Questions and answers on a nanobody against a bacterial response regulator

Q: What is the target, and how does the starting design sit on it?
A: The target is a response regulator transcription factor from Pseudomonadota, possibly one domain of it. The binder is a nanobody. Structures and rankings here are all computed, so experiments might show something different. Residues are numbered sequentially along each chain shown, not by an antibody scheme.

Target sequence: MCDPSLSPCLIGIVDDERAVRRGLSNLLKSAGYRTECFASGEALLESGPREGIAILILDIKLGGLDGFEVQRRLADSGTCMPVIFVSSYGDEAVRKRAMDAGAFAFRSKPIDVDALLDDIETILEARRSAG

Starting design: QVQLVESGGGLVQPGGSLRLSCAASGFNIRYYIVNWYRQVPGQGLEWVTSISYDGYTTYADSVKGRFTVSRDNPKSTVSLQMNSLKPEDTGVYYCMAGLGFPGADEHWGQGTQVTVSS

Structure prediction before any mutation:
Amino acid sequence: MCDPSLSPCLIGIVDDERAVRRGLSNLLKSAGYRTECFASGEALLESGPREGIAILILDIKLGGLDGFEVQRRLADSGTCMPVIFVSSYGDEAVRKRAMDAGAFAFRSKPIDVDALLDDIETILEARRSAG
Amino acid sequence: QVQLVESGGGLVQPGGSLRLSCAASGFNIRYYIVNWYRQVPGQGLEWVTSISYDGYTTYADSVKGRFTVSRDNPKSTVSLQMNSLKPEDTGVYYCMAGLGFPGADEHWGQGTQVTVSS
């Protein structure tokens, strides 16, 4: 797992919109993280467990498999990491579904960058303090 | 060492109330999603409710409106207020602190018995 005292944490980003992927990647890199971007859920699932993604930022509305199905397939394959879902605004029913499914957090688009960074830091603090 | 300890279980008549507590030691519960599960006799483990690190709550349909989960981060505790209890609520209640699905970084309590019986 990621240890900030040793190396930058790798964050996975799954979103079918290039502008969103690029914007999130640039933001997270500027905050000191490494990123790996995927244009689809299928691309993430096909990549295999080559690199330890510590945290996954996962868009719910994807052109192929939706984000809920992606998370479920990761869980079925034994891949474990906290998931932060993102979705278009105004979707409280989707937020409830995401949180019921065990997401660490749910963020609506346009993403509040401070809230996203707080989510990531909270995960890292939990892991550090559990030690 | 990390530890979660549940308390507050007991025997209660149908329609009664109980308040369960989940206390964390050896780690800071404020960073975690805290979940309540129950093991109902003759069935497997059933999710009951969750509260996120920033206070968002979700409930199983079977308990919605009757149960309320809350957290007190300064005291490093999470509480489950159970009202209008029914015999089908009988079971061993566990709290679990984790970082969400798929369940890595989980810390489980030992469980507390709740019995709803005439």
């Amino acid at each position: 797992m990621c240890d900030p005292s040793l190396s930058p944490c790798l964050i996975g980003i799954v979103d079918d919109e290039r502008a969103v992927r690029r914007g999130l990647s640039n933001l997270l890199k500027s905050a000191g993280y490494r990123t790996e971007c995927f244009a689809s859920g299928e691309a993430l699932l096909e990549s295999g467990p080559r690199e330890g993604i510590a945290i996954l930022i996962l868009d719910i509305k994807l052109g192929g498999l939706d984000g809920f199905e992606v998370q479920r397939r990761l869980a079925d394959s034994g891949t474990c990491m906290p998931v932060i879902f993102v979705s278009s605004y105004g979707d409280e029913a989707v937020r409830k579904r995401a949180m019921d499914a065990g997401a660490f957090a749910f963020r609506s688009k346009p993403i509040d960058v401070d809230a996203l960074l707080d989510d990531i830091e909270t995960i890292l603090e939990a892991r550090r303090s559990a030690g | 060492q990390v530890q979660l300890v549940e308390s507050g279980g007991g025997l209660v008549q149908p329609g009664g109330s109980l308040r369960l507590s989940c206390a964390a030691s050896g780690f800071n519960i404020r960073y975690y999603i805290v979940n309540w599960y129950r093991q109902v006799p003759g069935q497997g483990l059933e999710w009951v409710t969750s509260i996120s690190y920033d206070g968002y709550t979700t409930y199983a349909d079977s308990v919605k409106g009757r149960f309320t989960v809350s957290r007190d981060n300064p005291k490093s505790t999470v509480s489950l207020q159970m009202n209008s209890l029914k015999p089908e609520d009988t079971g061993v209640y566990y709290c679990m602190a984790g970082l969400g699905f798929p369940g890595a970084d989980e810390h489980w309590g030992q469980g507390t018995q709740v019995t709803v019986s005439s």

In the modelled complex, three binder loops share the work. In CDR1, Tyr31 packs on the target's Thr122, Glu125 and Ala126, Tyr32 packs on Ala126 and hydrogen-bonds to its backbone, and Ile33 packs on Phe104. In CDR2, Tyr53 packs on the target's Phe104, Asp119 and Thr122 and hydrogen-bonds to Asp119, Asp54 forms a salt bridge with Arg107, and Tyr56 reaches Glu92, Arg95 and Met99. In CDR3, Leu99 packs on Phe104 and Ala126, Phe101 lies against Gln71, Ala75 and Gly102, and Asp105 forms a salt bridge with Arg127. This is the first lead.

1. Q: How does a candidate rank with threonine 58 to arginine in CDR2, plus leucine 99 to methionine and proline 102 to tyrosine in CDR3?
A: It ranks worse, and the starting design stays the lead. Thr58 had only grazed the target, while Arg58 forms a salt bridge with the target's Asp100. Met99 keeps Phe104 and Ala126 and adds Ile123, and Tyr102 now packs on Ala75. The contacts look richer, so they do not explain the drop, and the three substitutions cannot be separated.

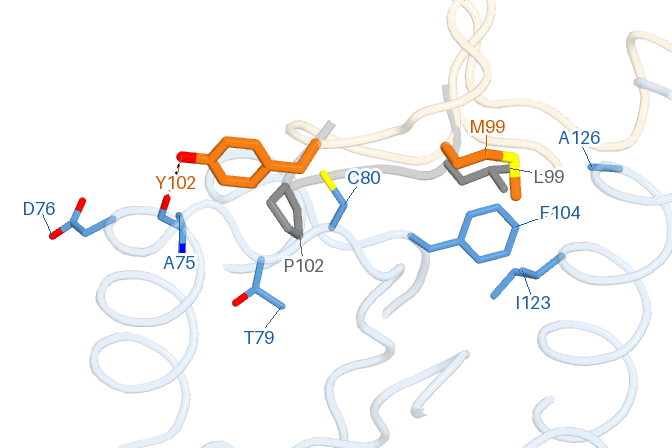
Leucine 99 to methionine and proline 102 to tyrosine near the target's Ala75, Cys80, Phe104 and Ala126, with old side chains gray, new ones orange and target residues blue. Each close-up shows one of several predicted models, with close polar atoms joined by dashes; the text goes by what most predictions agree on, which may be fewer bonds.

2. Q: What follows from tyrosine 31 to phenylalanine in CDR1, tyrosine 59 to phenylalanine in CDR2 and glycine 100 to serine in CDR3?
A: This candidate ranks far worse, and the lead is unchanged. The model no longer settles on a placement, so the new contacts cannot be read. Of the originals, Tyr31 had the real footing, on the target's Thr122, Glu125 and Ala126. Tyr59 had no steady contact and Gly100 only brushed Gly102. Nothing here shows which substitution is to blame.

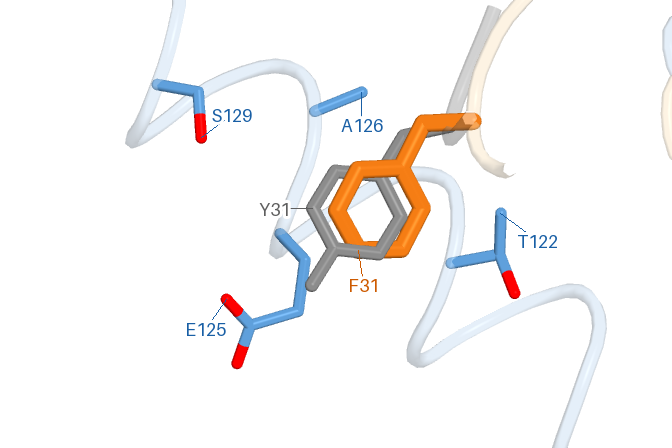
Tyrosine 31 to phenylalanine beside the target's Thr122, Glu125, Ala126 and Ser129.

3. Q: What does tyrosine 32 to arginine, alone in CDR1, do to the ranking?
A: It ranks far worse, and the lead holds. Tyr32 had packed on the target's Ala126 and hydrogen-bonded to its backbone, and with arginine there the predicted complex loses its definition. A likely reason is that a charged, non-aromatic side chain is a poor partner for the small, nonpolar Ala126.

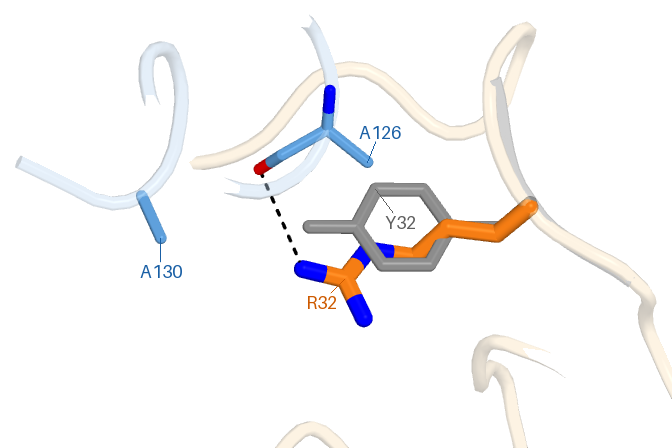
Tyrosine 32 to arginine beside the target's Ala126 and Ala130.

4. Q: Where does a candidate land with tyrosine 31 to leucine in CDR1, and phenylalanine 101 to histidine and aspartate 105 to alanine in CDR3?
A: It ranks far worse, so the lead remains the starting design. No dependable arrangement emerges from the model. Three established contacts are disturbed at once: Tyr31 on the target's helix, Phe101 around Gln71 and Ala75, and the salt bridge from Asp105 to the target's Arg127. Alanine cannot carry that charge, which may contribute, but the trio does not isolate it.

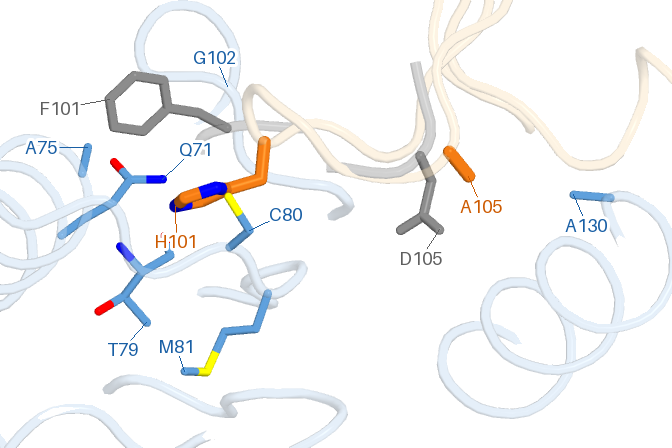
Phenylalanine 101 to histidine and aspartate 105 to alanine near the target's Gln71, Ala75, Cys80, Met81 and Gly102.

5. Q: How do phenylalanine 27 to leucine and tyrosine 32 to tryptophan in CDR1 fare together with phenylalanine 101 to isoleucine in CDR3?
A: The candidate ranks better, and all three substitutions carry forward into the current lead. Trp32 gives up the hydrogen bond to Ala126 but packs on both Ala126 and Ala130 of the target. Ile101 leaves Gln71, Ala75 and Gly102 for Cys80, Met81 and Pro82. Residue 27 has no steady contact before or after. Added nonpolar packing may help, though no single change can claim the gain.

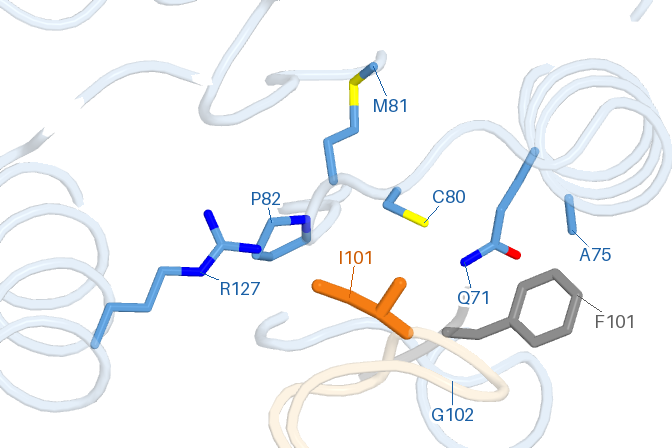
Phenylalanine 101 to isoleucine near the target's Gln71, Ala75, Cys80, Met81, Pro82 and Arg127.

6. Q: What does isoleucine 101 to methionine, a lone substitution in CDR3, change?
A: It ranks better, and Met101 joins the current lead. Where Ile101 packed on the target's Cys80, Met81 and Pro82, Met101 keeps Met81 and spreads to Gln71, Leu74, Ala75 and Val83. The longer, flexible side chain probably covers more of this largely nonpolar patch.

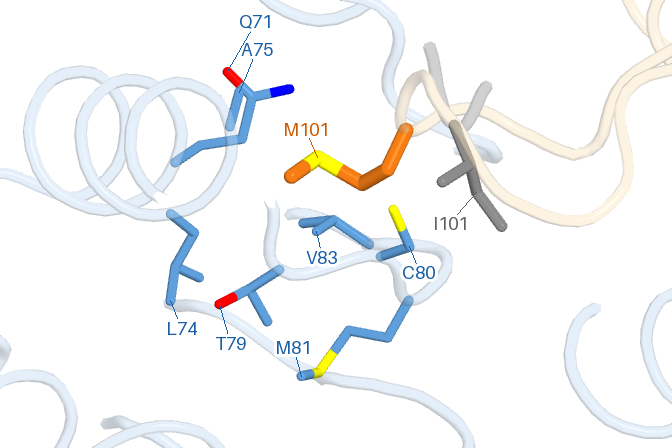
Isoleucine 101 to methionine near the target's Gln71, Leu74, Ala75, Met81 and Val83.

7. Q: And alanine 104 to serine, also alone in CDR3?
A: It ranks about the same, so the current lead keeps Ala104. Both side chains pack on the target's Cys80, and Met101 picks up Cys80 as well. Alanine and serine are both small, which plausibly explains why so little changes.

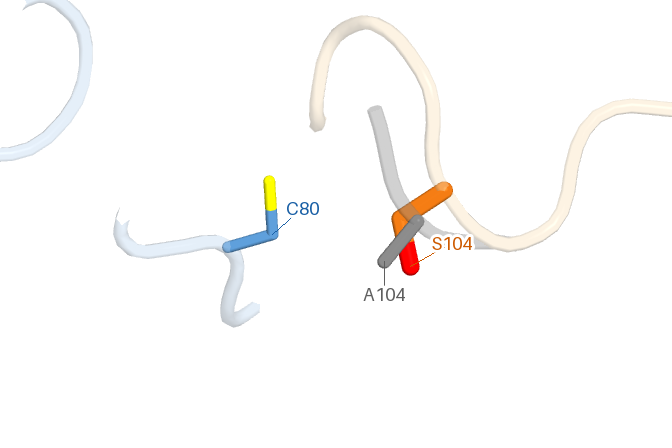
Alanine 104 to serine beside the target's Cys80.

8. Q: How does the current lead respond to tyrosine 31 to phenylalanine in CDR1, serine 52 to tryptophan in CDR2 and alanine 104 to phenylalanine in CDR3?
A: The candidate ranks worse and is set aside. Phe31 keeps the target's Thr122, Glu125 and Ala126. Trp52 gains packing on Met99 and hydrogen bonds to the backbone of Ala103 and Phe104, where Ser52 had hardly any contact. Phe104 of the binder still packs on Cys80, but Asp105 loses its packing on Arg127. Bulk at 52 or 104 may strain the fit, yet the contacts alone do not settle it.

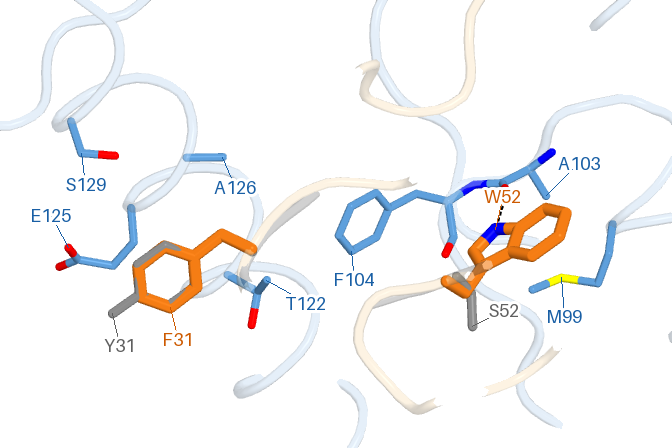
Tyrosine 31 to phenylalanine and serine 52 to tryptophan near the target's Met99, Ala103, Phe104, Thr122 and Ala126.

9. Q: What becomes of a candidate with glycine 26 to lysine in CDR1, threonine 58 to lysine in CDR2 and leucine 99 to isoleucine in CDR3?
A: It ranks far worse, leaving the lead alone. The modelled interface comes apart into uncertainty. In the lead, Gly26 pairs backbone to backbone with the target's Gly131, Thr58 packs on Asp100, and Leu99 packs on Pro82, Phe104, Ala126 and Arg127. Two added positive charges near a target surface that already holds several arginines and lysines may be unwelcome, but the three changes stay entangled.

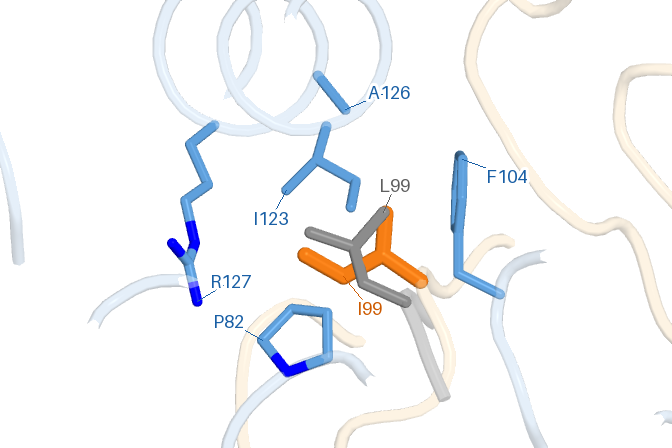
Leucine 99 to isoleucine near the target's Pro82, Phe104, Ile123, Ala126 and Arg127.

10. Q: What does tyrosine 53 to leucine do by itself in CDR2?
A: It ranks worse, and Tyr53 stays in the lead. Leu53 still packs on the target's Phe104 and Thr122 but loses the hydrogen bond to Asp119. Nearby, Asp54 drops its salt bridge with Arg107, and Leu99 its packing on Arg127. Leucine lacks both the aromatic ring and the hydroxyl, and either loss could matter.

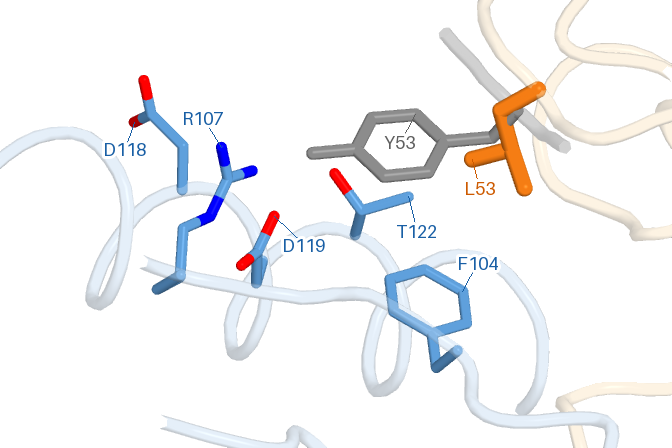
Tyrosine 53 to leucine near the target's Phe104, Arg107, Asp119 and Thr122.

11. Q: How does the lead take glycine 26 to glutamate in CDR1, tyrosine 56 to arginine in CDR2 and leucine 99 to isoleucine in CDR3?
A: This candidate ranks far worse, and none of it is kept. Glu26 loses the backbone pairing with the target's Gly131. Tyr56 had hydrogen-bonded to Glu92 and packed on Arg95, Lys96 and Met99, whereas Arg56 packs only on Arg95, with like charge close by at Arg95 and Arg107. Ile99 retains only Arg127. Charge repulsion at 56 is a plausible part of the cost, not a proven one.

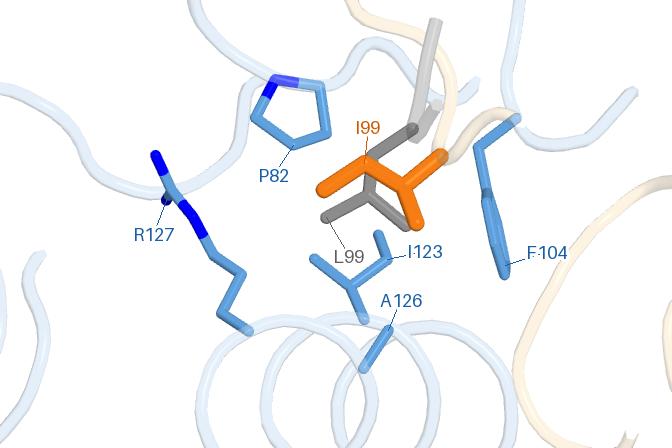
Leucine 99 to isoleucine near the target's Pro82, Phe104, Ile123, Ala126 and Arg127.

12. Q: What do tryptophan 32 to phenylalanine in CDR1, tyrosine 53 to phenylalanine in CDR2 and methionine 101 to aspartate in CDR3 bring together?
A: The candidate ranks better, and all three become part of the current lead. Phe32 still packs on the target's Ala126, though not on Ala130, which Leu27 now covers. Phe53 keeps Phe104 and Thr122 without the hydrogen bond to Asp119. Asp101 packs on Cys80, Met81 and Pro82 and forms a salt bridge with Arg127. That opposite-charge pairing may help, but the trio does not single it out.

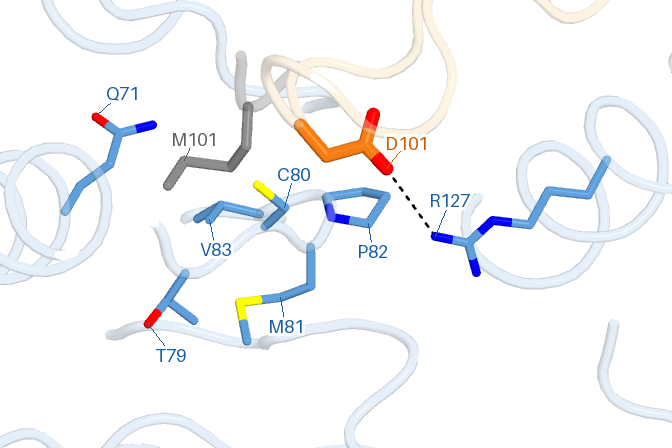
Methionine 101 to aspartate near the target's Cys80, Met81, Pro82, Val83 and Arg127.

13. Q: How does aspartate 54 to isoleucine, alone in CDR2, rank?
A: It ranks far worse, and Asp54 stays. In the lead it only grazes the target's Arg107, so the size of the fall exceeds what its contacts suggest, and with isoleucine the model finds no trustworthy placement. One likely factor is the loss of a negative charge near the target's Arg95 and Arg107.

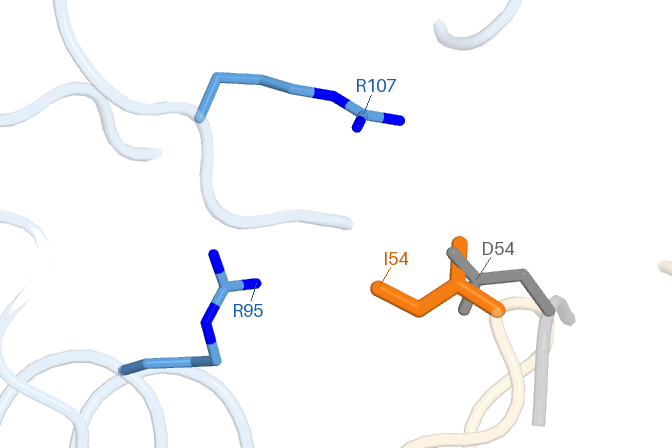
Aspartate 54 to isoleucine near the target's Arg95 and Arg107.

14. Q: What happens with leucine 27 to phenylalanine in CDR1, and aspartate 101 to phenylalanine and aspartate 105 to proline in CDR3?
A: It ranks far worse, and the lead is untouched. Leu27 had packed on the target's Ala130, while Asp101 and Asp105 both formed salt bridges with Arg127. The predicted pose is lost. Removing both negative charges that face Arg127 is a reasonable suspect, though the change at 27 came along too.

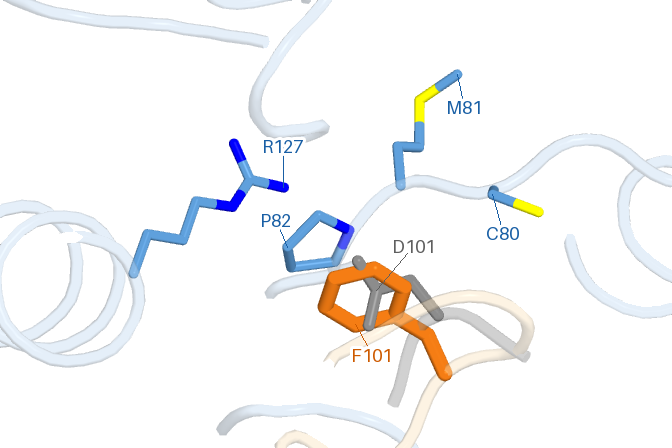
Aspartate 101 to phenylalanine near the target's Cys80, Met81, Pro82 and Arg127.

15. Q: How does a candidate rank with phenylalanine 32 to tyrosine in CDR1, phenylalanine 53 to tyrosine in CDR2 and aspartate 105 to phenylalanine in CDR3?
A: It ranks far worse, and the lead stands. Tyr32 regains its hydrogen bond to the backbone of the target's Ala126, and Tyr53 gains hydrogen bonds to Arg107 and Asp119. Phe105, however, packs on Ala130 and has no salt bridge with Arg127, while Val2 and Leu27 lose Ala130. The lost charge pairing may outweigh the added hydrogen bonds, but the three changes were not tested apart.

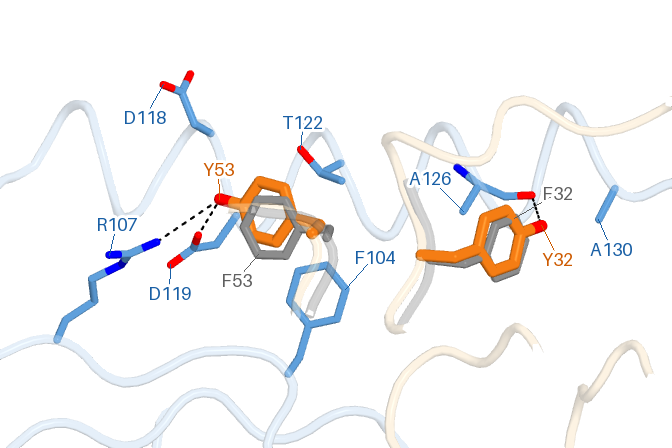
Phenylalanine 53 to tyrosine and phenylalanine 32 to tyrosine near the target's Phe104, Arg107, Asp119, Thr122 and Ala126.

Q: Which design is the overall best?
A: It is the lead set by candidate 12, which ranks far better than the starting design. It differs from the start by leucine at 27, phenylalanine at 32 and 53, and aspartate at 101.

Final design: QVQLVESGGGLVQPGGSLRLSCAASGLNIRYFIVNWYRQVPGQGLEWVTSISFDGYTTYADSVKGRFTVSRDNPKSTVSLQMNSLKPEDTGVYYCMAGLGDPGADEHWGQGTQVTVSS

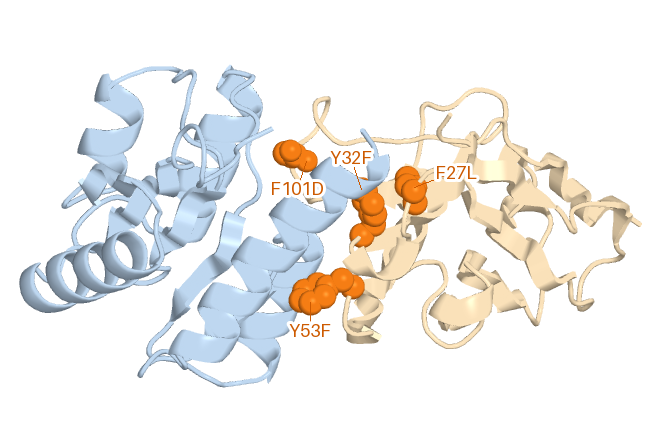
The whole final complex, with the target pale blue, the binder pale orange and the side chains that differ from the start as orange spheres.

Q: What does this target want from a binder?
A: The predictions favor aromatic side chains at binder positions 32 and 53, set against the target's Ala126 and against Phe104 and Thr122. Arginine at 32 and leucine at 53 each rank lower when tested alone. Tyrosine or phenylalanine can serve at either position, and the hydrogen bonds tyrosine adds do not guarantee a better rank.

They also favor negative charge facing the target's arginines. Asp54 is worth keeping near Arg107, since isoleucine there ranks far worse on its own. Asp105 pairs with Arg127, and every replacement tried falls far, though always in company. Position 101 is more adaptable: methionine beats isoleucine directly, and aspartate appears in the best design, having arrived with other changes.

Tyr31, Tyr56 and Leu99 are best left in place, with less certainty, because their replacements were only tried in groups. The same doubt applies to avoiding added charge at 26 and 58, or large side chains at 52 and 104. At 104, a small residue is enough.